# Shaping a helical minibinder against a lysozyme inhibitor

The starting design is a 93-residue minibinder that rests its second and third helices against the strands and loops of a C-type lysozyme inhibitor domain-containing protein from Pseudoalteromonas.

Target sequence: MRVLVYFLLVGLIACSNNYQVSTINYKNLTKSQTFTLTSTCGDKVIAIKIEGYGNSTGSSVIHLMLNGEAYKSETLDGEFRFKWSGDWYSEKAIIRYIANSDSITNLTLSYRMECV

Starting design: SEEIKEELLKKARESVEFLEDAVEDLERLLKGASEEDREKIEGLIVRIKRRLGVLRGLIEAAENGDFDEEDFRDAIMQPDYLKNKYREFRKEQ

Predicted structure:
């Protein structure tokens, strides 16, 4: 009984060290727009990981914004996949999608924020 | 070019100086802080020290001839957020 409980507790501790991943699906994007990713730990954020994938019928652009400026950027054309990771200190991450004329984009964003 | 390198190094060194001064100030405030303020101050110190480590590492590498322009450009964008959080905290004090 105690040995089984210790194994379960160890397993639970290992799972609790994984940050929650949030996934958002955007279908048939035809216009530029802004997405806000939010932290589950308030102002204790120290890192972010973002993965984006999908398809686009034309060249469009997506930015991770920092201080009102494009910080990371990707061109979305055809089948695409990108990853952004690094230090992050804001409790929000602003993503700006900039549609190219006549582009239609399907985008999945998966992200997690790591906290102190 | 050397002009871009000098500009980026100058910005990085200025950020290090500001953030070092901010840590000293926050560490002094921590000694007399209420429990409410203690978590905010500790969280700021941790984040500022993490950014200082990155900046100091890049500056040291560049001084040893290992300058990476893209790494510097990425690294100097992050301090502005932390400087603003520090300034906002000080206004509340």
């Amino acid at each position: 009984m105690r040995v089984l409980v210790y194994f379960l507790l160890v397993g639970l501790i290992a799972c609790s060290n994984n940050y929650q991943v949030s996934t958002i699906n955007y279908k048939n994007l035809t216009k530029s727009q802004t997405f806000t990713l939010t932290s589950t730990c308030g102002d204790k954020v120290i890192a972010i990981k973002i993965e984006g994938y999908g398809n686009s019928t034309g060249s469009s652009v997506i930015h991770l914004m920092l201080n009102g400026e494009a910080y990371k950027s990707e061109t979305l054309d055809g089948e695409f996949r990108f990853k952004w990771s690094g230090d992050w200190y804001s409790e929000k991450a602003i993503i700006r999608y900039i549609a190219n004329s006549d582009s239609i984009t399907n985008l999945t964003l998966s992200y997690r924020m790591e906290c102190v | 070019s050397e002009e871009i390198k000098e500009e980026l190094l100058k910005k990085a060194r200025e950020s290090v100086e500001f953030l070092e001064d901010a840590v000293e100030d926050l560490e002094r405030l921590l000694k007399g802080a209420s429990e409410e303020d203690r978590e905010k101050i500790e969280g700021l110190i941790v984040r500022i020290k993490r950014r200082l480590g990155v900046l100091r590492g890049l500056i040291e590498a560049a001084e040893n001839g290992d300058f990476d322009e893209e790494d510097f450009r990425d690294a100097i964008m992050q301090p502005d957020y932390l400087k603003n959080k520090y300034r906002e905290f000080r206004k509340e004090q």

From helix 2, the binder's R47, R50 and R51 reach a patch around target I46, D87 and Y89. From helix 3, D74, M77 and Q78 gather around target Y71, while Y81 and L82 lean on target Y89.

All structures and binding effects here come from prediction, not measurement. Each mutant is compared with the parent, meaning the best design so far.

## 1. R47->A

Binder R47 hydrogen-bonds to the backbone of target D43 and Y89 and lies against I46 and Y89. With alanine there, computed binding goes down. The mutant has no reliable pose, possibly because a methyl group cannot replace those hydrogen bonds.

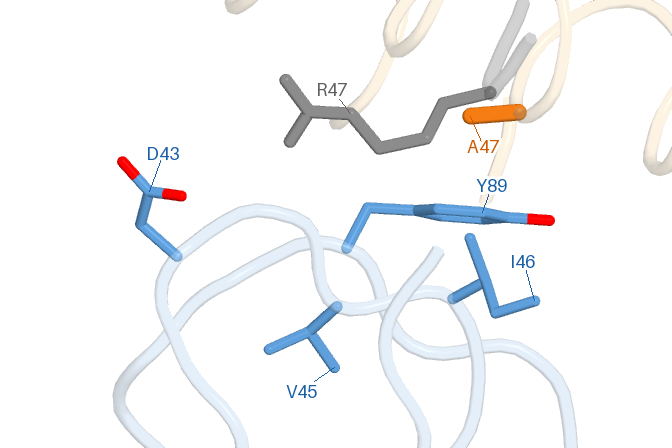
R47->A, with the old side chain gray, the new one orange, and target D43, V45, I46 and Y89 blue. Only one of the repeated predictions is pictured each time, with dashes for its possible hydrogen bonds; the text goes by what most predictions agree on, which may be fewer bonds.

## 2. Q78->N

Binder Q78 touches target L66 and Y89 and hydrogen-bonds to Y71 and the D87 backbone. The mutant is predicted to bind far worse, and its placement is uncertain. Asparagine keeps the amide but is one carbon shorter, probably too short to bridge both partners.

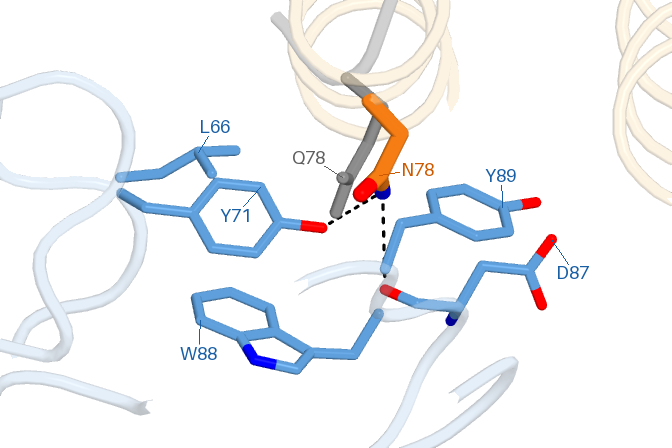
Q78->N among target L66, Y71, D87, W88 and Y89.

## 3. R47->Q

Glutamine replaces the arginine that bonds to the target backbone at D43 and Y89. This mutant comes out far ahead in the prediction and becomes the parent. Q47 hydrogen-bonds to the backbone of target V45 and Y89 and still rests on Y89. A compact, neutral amide can both donate and accept hydrogen bonds, which may suit this exposed backbone.

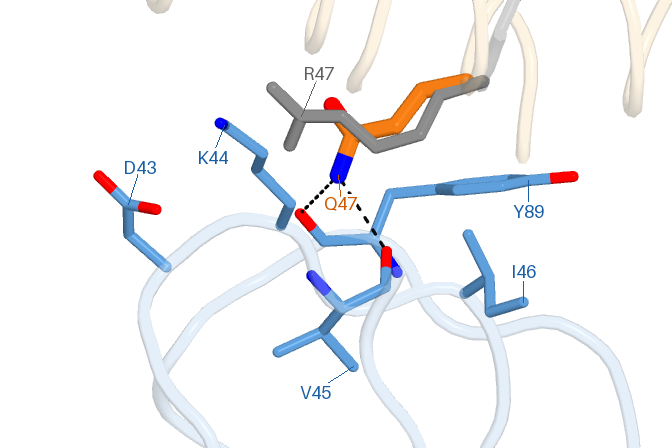
R47->Q beside target D43, K44, V45, I46 and Y89.

## 4. D74->V

On helix 3, D74 sits against target Y71 and forms a salt bridge with K72. Valine is inferior by the score. It keeps the Y71 contact, and binder Q78 gains one, but the salt bridge goes, as does binder R51's hydrogen bond to target Y89. A greasy, branched side chain may fit this polar site poorly.

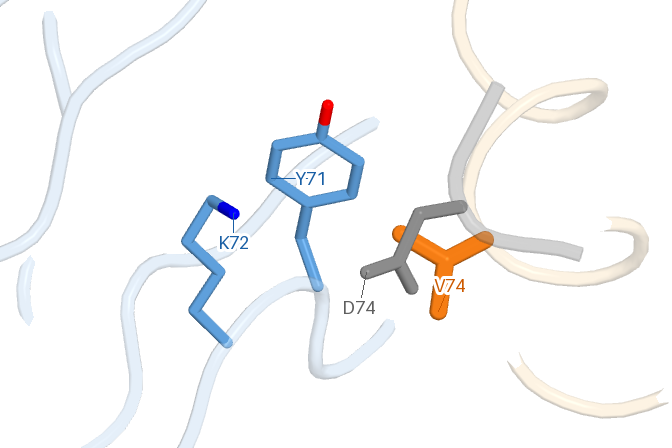
D74->V next to target Y71 and K72.

## 5. Q47->Y

The parent's Q47, bonded to the backbone of target V45 and Y89, becomes tyrosine. Computed binding goes down sharply, and no dependable pose emerges. A rigid ring probably cannot put its polar group where the amide sits.

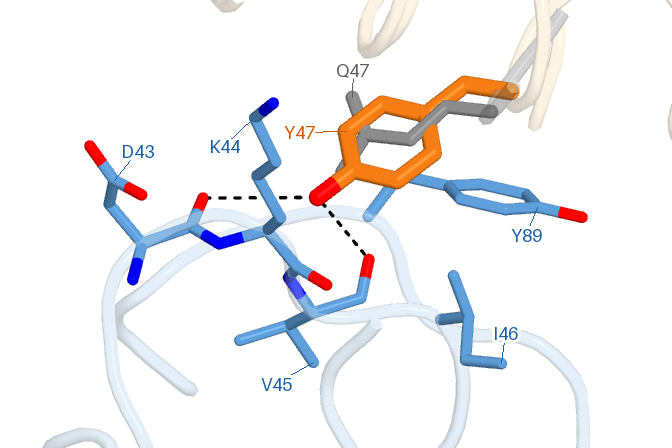
Q47->Y with target D43, K44, V45, I46 and Y89.

## 6. E39->T

E39, on binder helix 2, rests against target K44. The threonine mutant is predicted to bind more weakly. Its link to K44 is now a hydrogen bond involving backbone, which may not make up for losing a long, acidic side chain near the lysine.

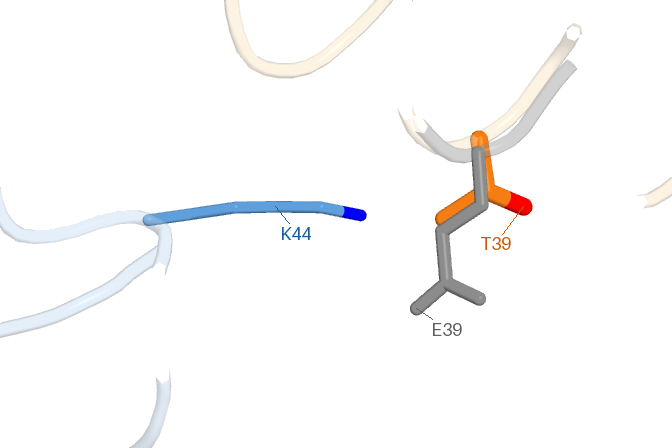
E39->T beside target K44.

## 7. L82->F

Binder L82 makes a hydrophobic contact with target Y89. Phenylalanine comes out far behind in the prediction. With no trustworthy pose the cause is unclear, though the larger ring may crowd Y89.

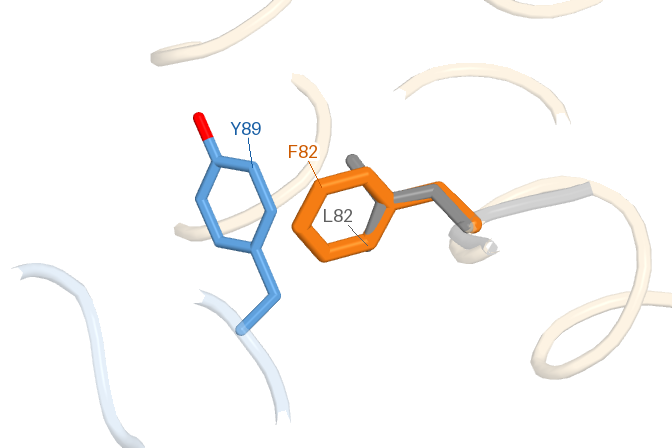
L82->F laid onto the parent's pose, near target Y89.

## 8. R51->Y

Binder R51 forms a salt bridge with target D87 and both touches and hydrogen-bonds to Y89. The mutant is predicted to bind far more weakly. Y51 still lies against target Y89 but makes neither polar interaction, suggesting that its bulky ring holds the hydroxyl out of position.

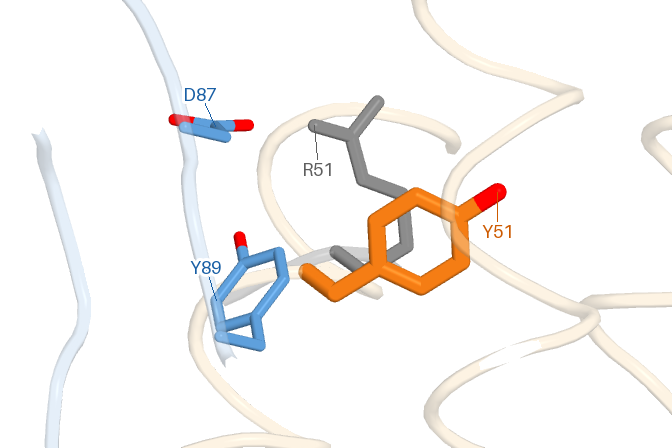
R51->Y with target D87 and Y89.

## 9. Y81->D

The ring of binder Y81 covers target Y89 and S90. Aspartate is far inferior by the score. It only grazes target L66, N67 and S90, and binder R51 loses its hydrogen bond to Y89. The lost aromatic surface seems to outweigh new contacts from binder Q47 to target K44 and from binder K85 to the Y89 backbone.

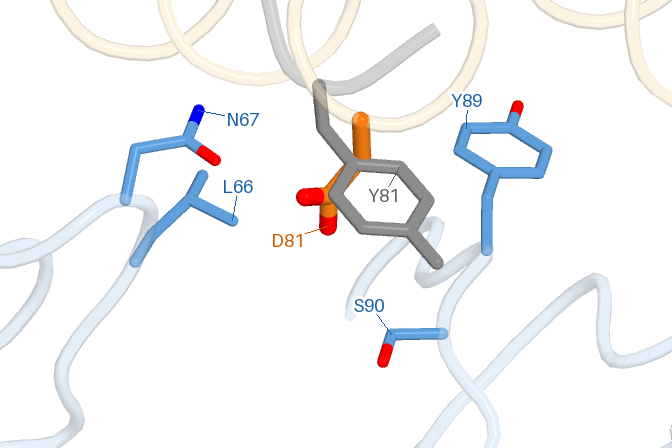
Y81->D near target L66, N67, Y89 and S90.

## 10. R51->H

Histidine replaces the arginine that links target D87 and Y89. Computed binding goes up substantially, and H51 joins Q47 in the parent.

H51 touches both target residues and keeps the Y89 hydrogen bond, without a salt bridge. Binder D74 gains a backbone hydrogen bond with target Y71, and binder Y81 takes over from Q78 against target L66. A snug hydrogen-bonding fit appears to matter more here than charge.

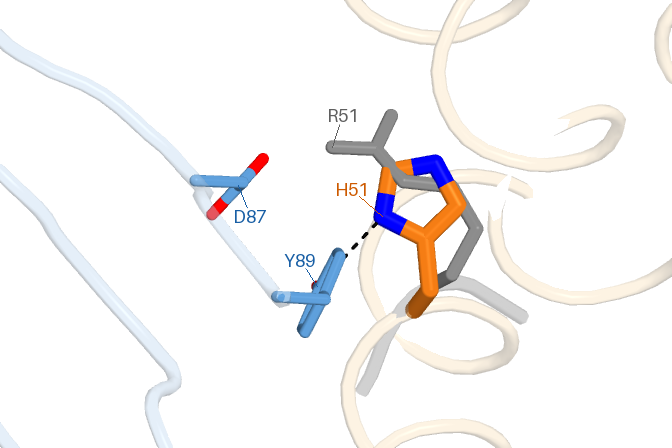
R51->H with target D87 and Y89.

## 11. G43->I

Binder G43, in helix 2, only brushes target K44. Isoleucine leaves predicted binding about the same, so the parent keeps glycine. I43 settles against K44, while target D43 gains a backbone hydrogen bond from binder Q47 and a salt bridge with binder K85. These added contacts do not explain the flat result.

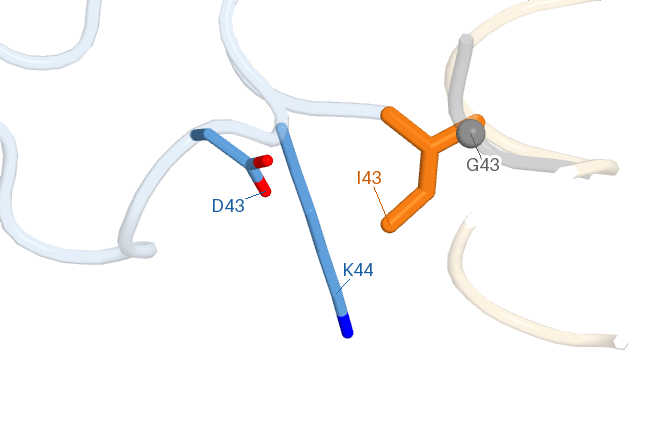
Binder edit G43->I beside target D43 and K44.

## 12. D80->G

D80, in binder helix 3, makes only glancing contact with target N67. The glycine mutant is predicted to bind worse. The contact stays marginal, so the cost may lie in glycine's tendency to loosen a helix.

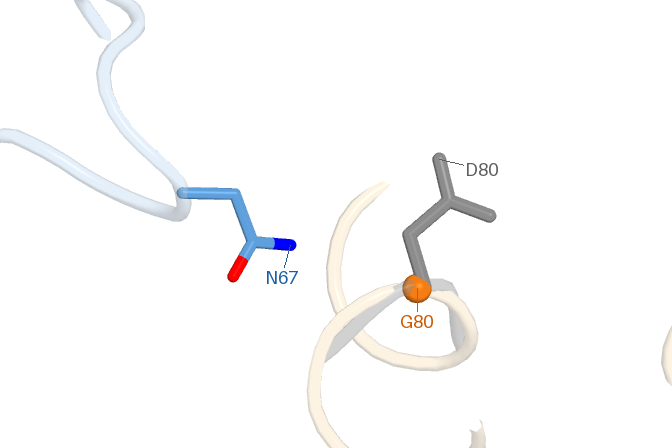
D80->G near target N67.

## 13. V54->N

Binder V54, on helix 2, is just within reach of target D87. Asparagine comes out behind in the prediction. It hydrogen-bonds to D87, but binder H51 loses its contact with that residue. The new bond may not repay the cost of drawing polar groups out of water.

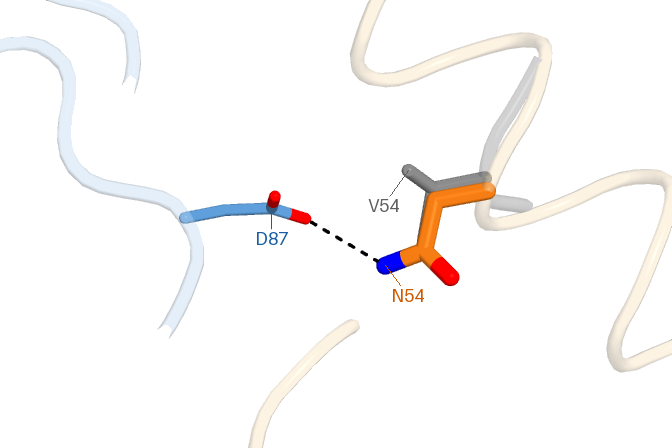
V54->N beside target D87.

## 14. P79->A

P79 lies within binder helix 3 and has no lasting contact with the target. The alanine mutant is predicted to bind more tightly and becomes the parent.

A79 makes no steady contact either, but neighboring Q78 now nestles against target L66, Y71 and W88. Binder H51 loses its contact with target D87, and binder D74 and Y81 lose backbone hydrogen bonds with target Y71 and Y89, respectively. Removing proline plausibly lets the helix relax and seat Q78 better.

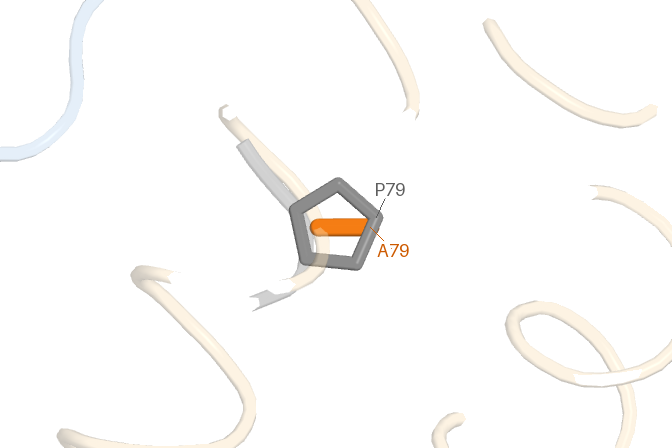
P79->A, with no target residue close enough to draw.

## 15. D74->N

Binder D74, which touches target Y71 and pairs with K72, becomes its neutral counterpart. Computed binding is essentially level, and the parent stays. N74 keeps the Y71 contact without the salt bridge, suggesting that valine's earlier penalty owes more to shape or lost polarity than to charge.

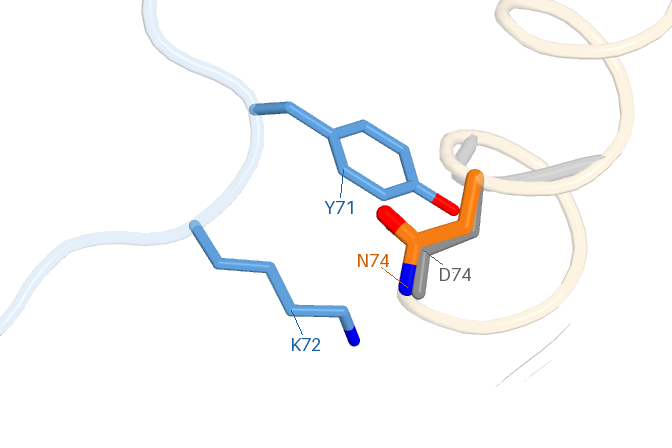
D74->N next to target Y71 and K72.

## 16. D80->T

Threonine replaces binder D80, which skims target N67. The mutant is predicted to bind far worse and cannot be placed with confidence. So faint a contact hardly explains this, but threonine, like glycine, may unsettle helix 3.

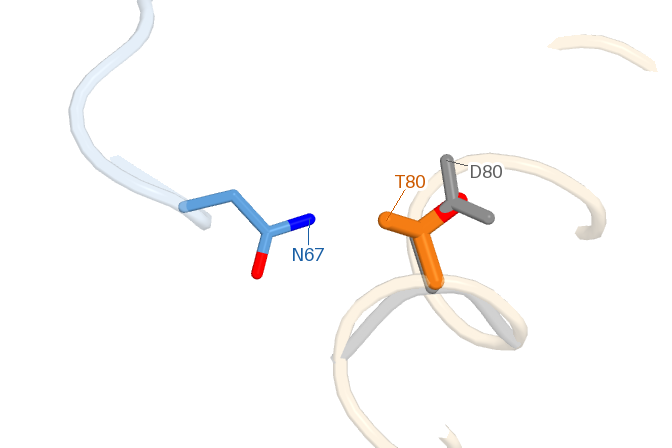
D80->T laid onto the parent's pose, near target N67.

## What this target wants

The best design carries R47->Q + R51->H + P79->A. It is predicted to bind far better than the start, with a confidently modelled interface.

Final design: SEEIKEELLKKARESVEFLEDAVEDLERLLKGASEEDREKIEGLIVQIKRHLGVLRGLIEAAENGDFDEEDFRDAIMQADYLKNKYREFRKEQ

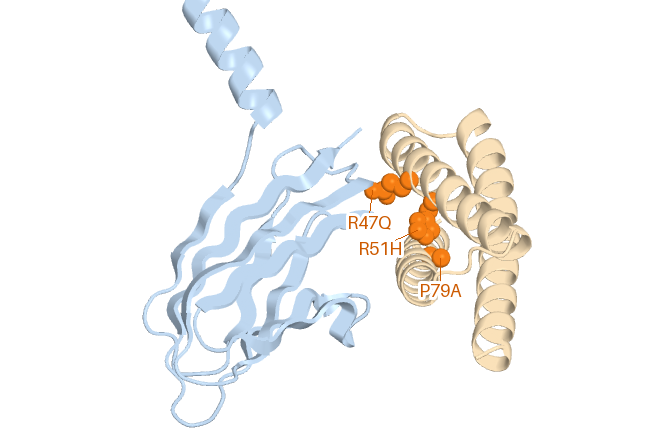
The final complex, with the target pale blue, the binder pale orange and the changed side chains as orange spheres.

The predictions favor a binder that surrounds target Y89 with closely fitted side chains. On helix 2, that means glutamine at 47 to bond with target backbone and histidine at 51 to bond with Y89. Binder R50 supplies the salt bridge to target D87, and binder V46 rests on target V116.

On helix 3, they favor glutamine's reach at 78, an aromatic ring at 81 and leucine at 82. Binder M77 covers target L66, E69 and Y71, while position 74 takes either aspartate or asparagine. Away from the main contacts, alanine is preferred at 79 and aspartate at 80.

They disfavor large rings at binder positions 47, 51 and 82, much smaller side chains at 47 and 81, and any of the tested helix 3 residues that tend to disturb a helix. Extra contacts at the rim bring no predicted gain in these mutants, so the fit around target Y89 deserves attention first.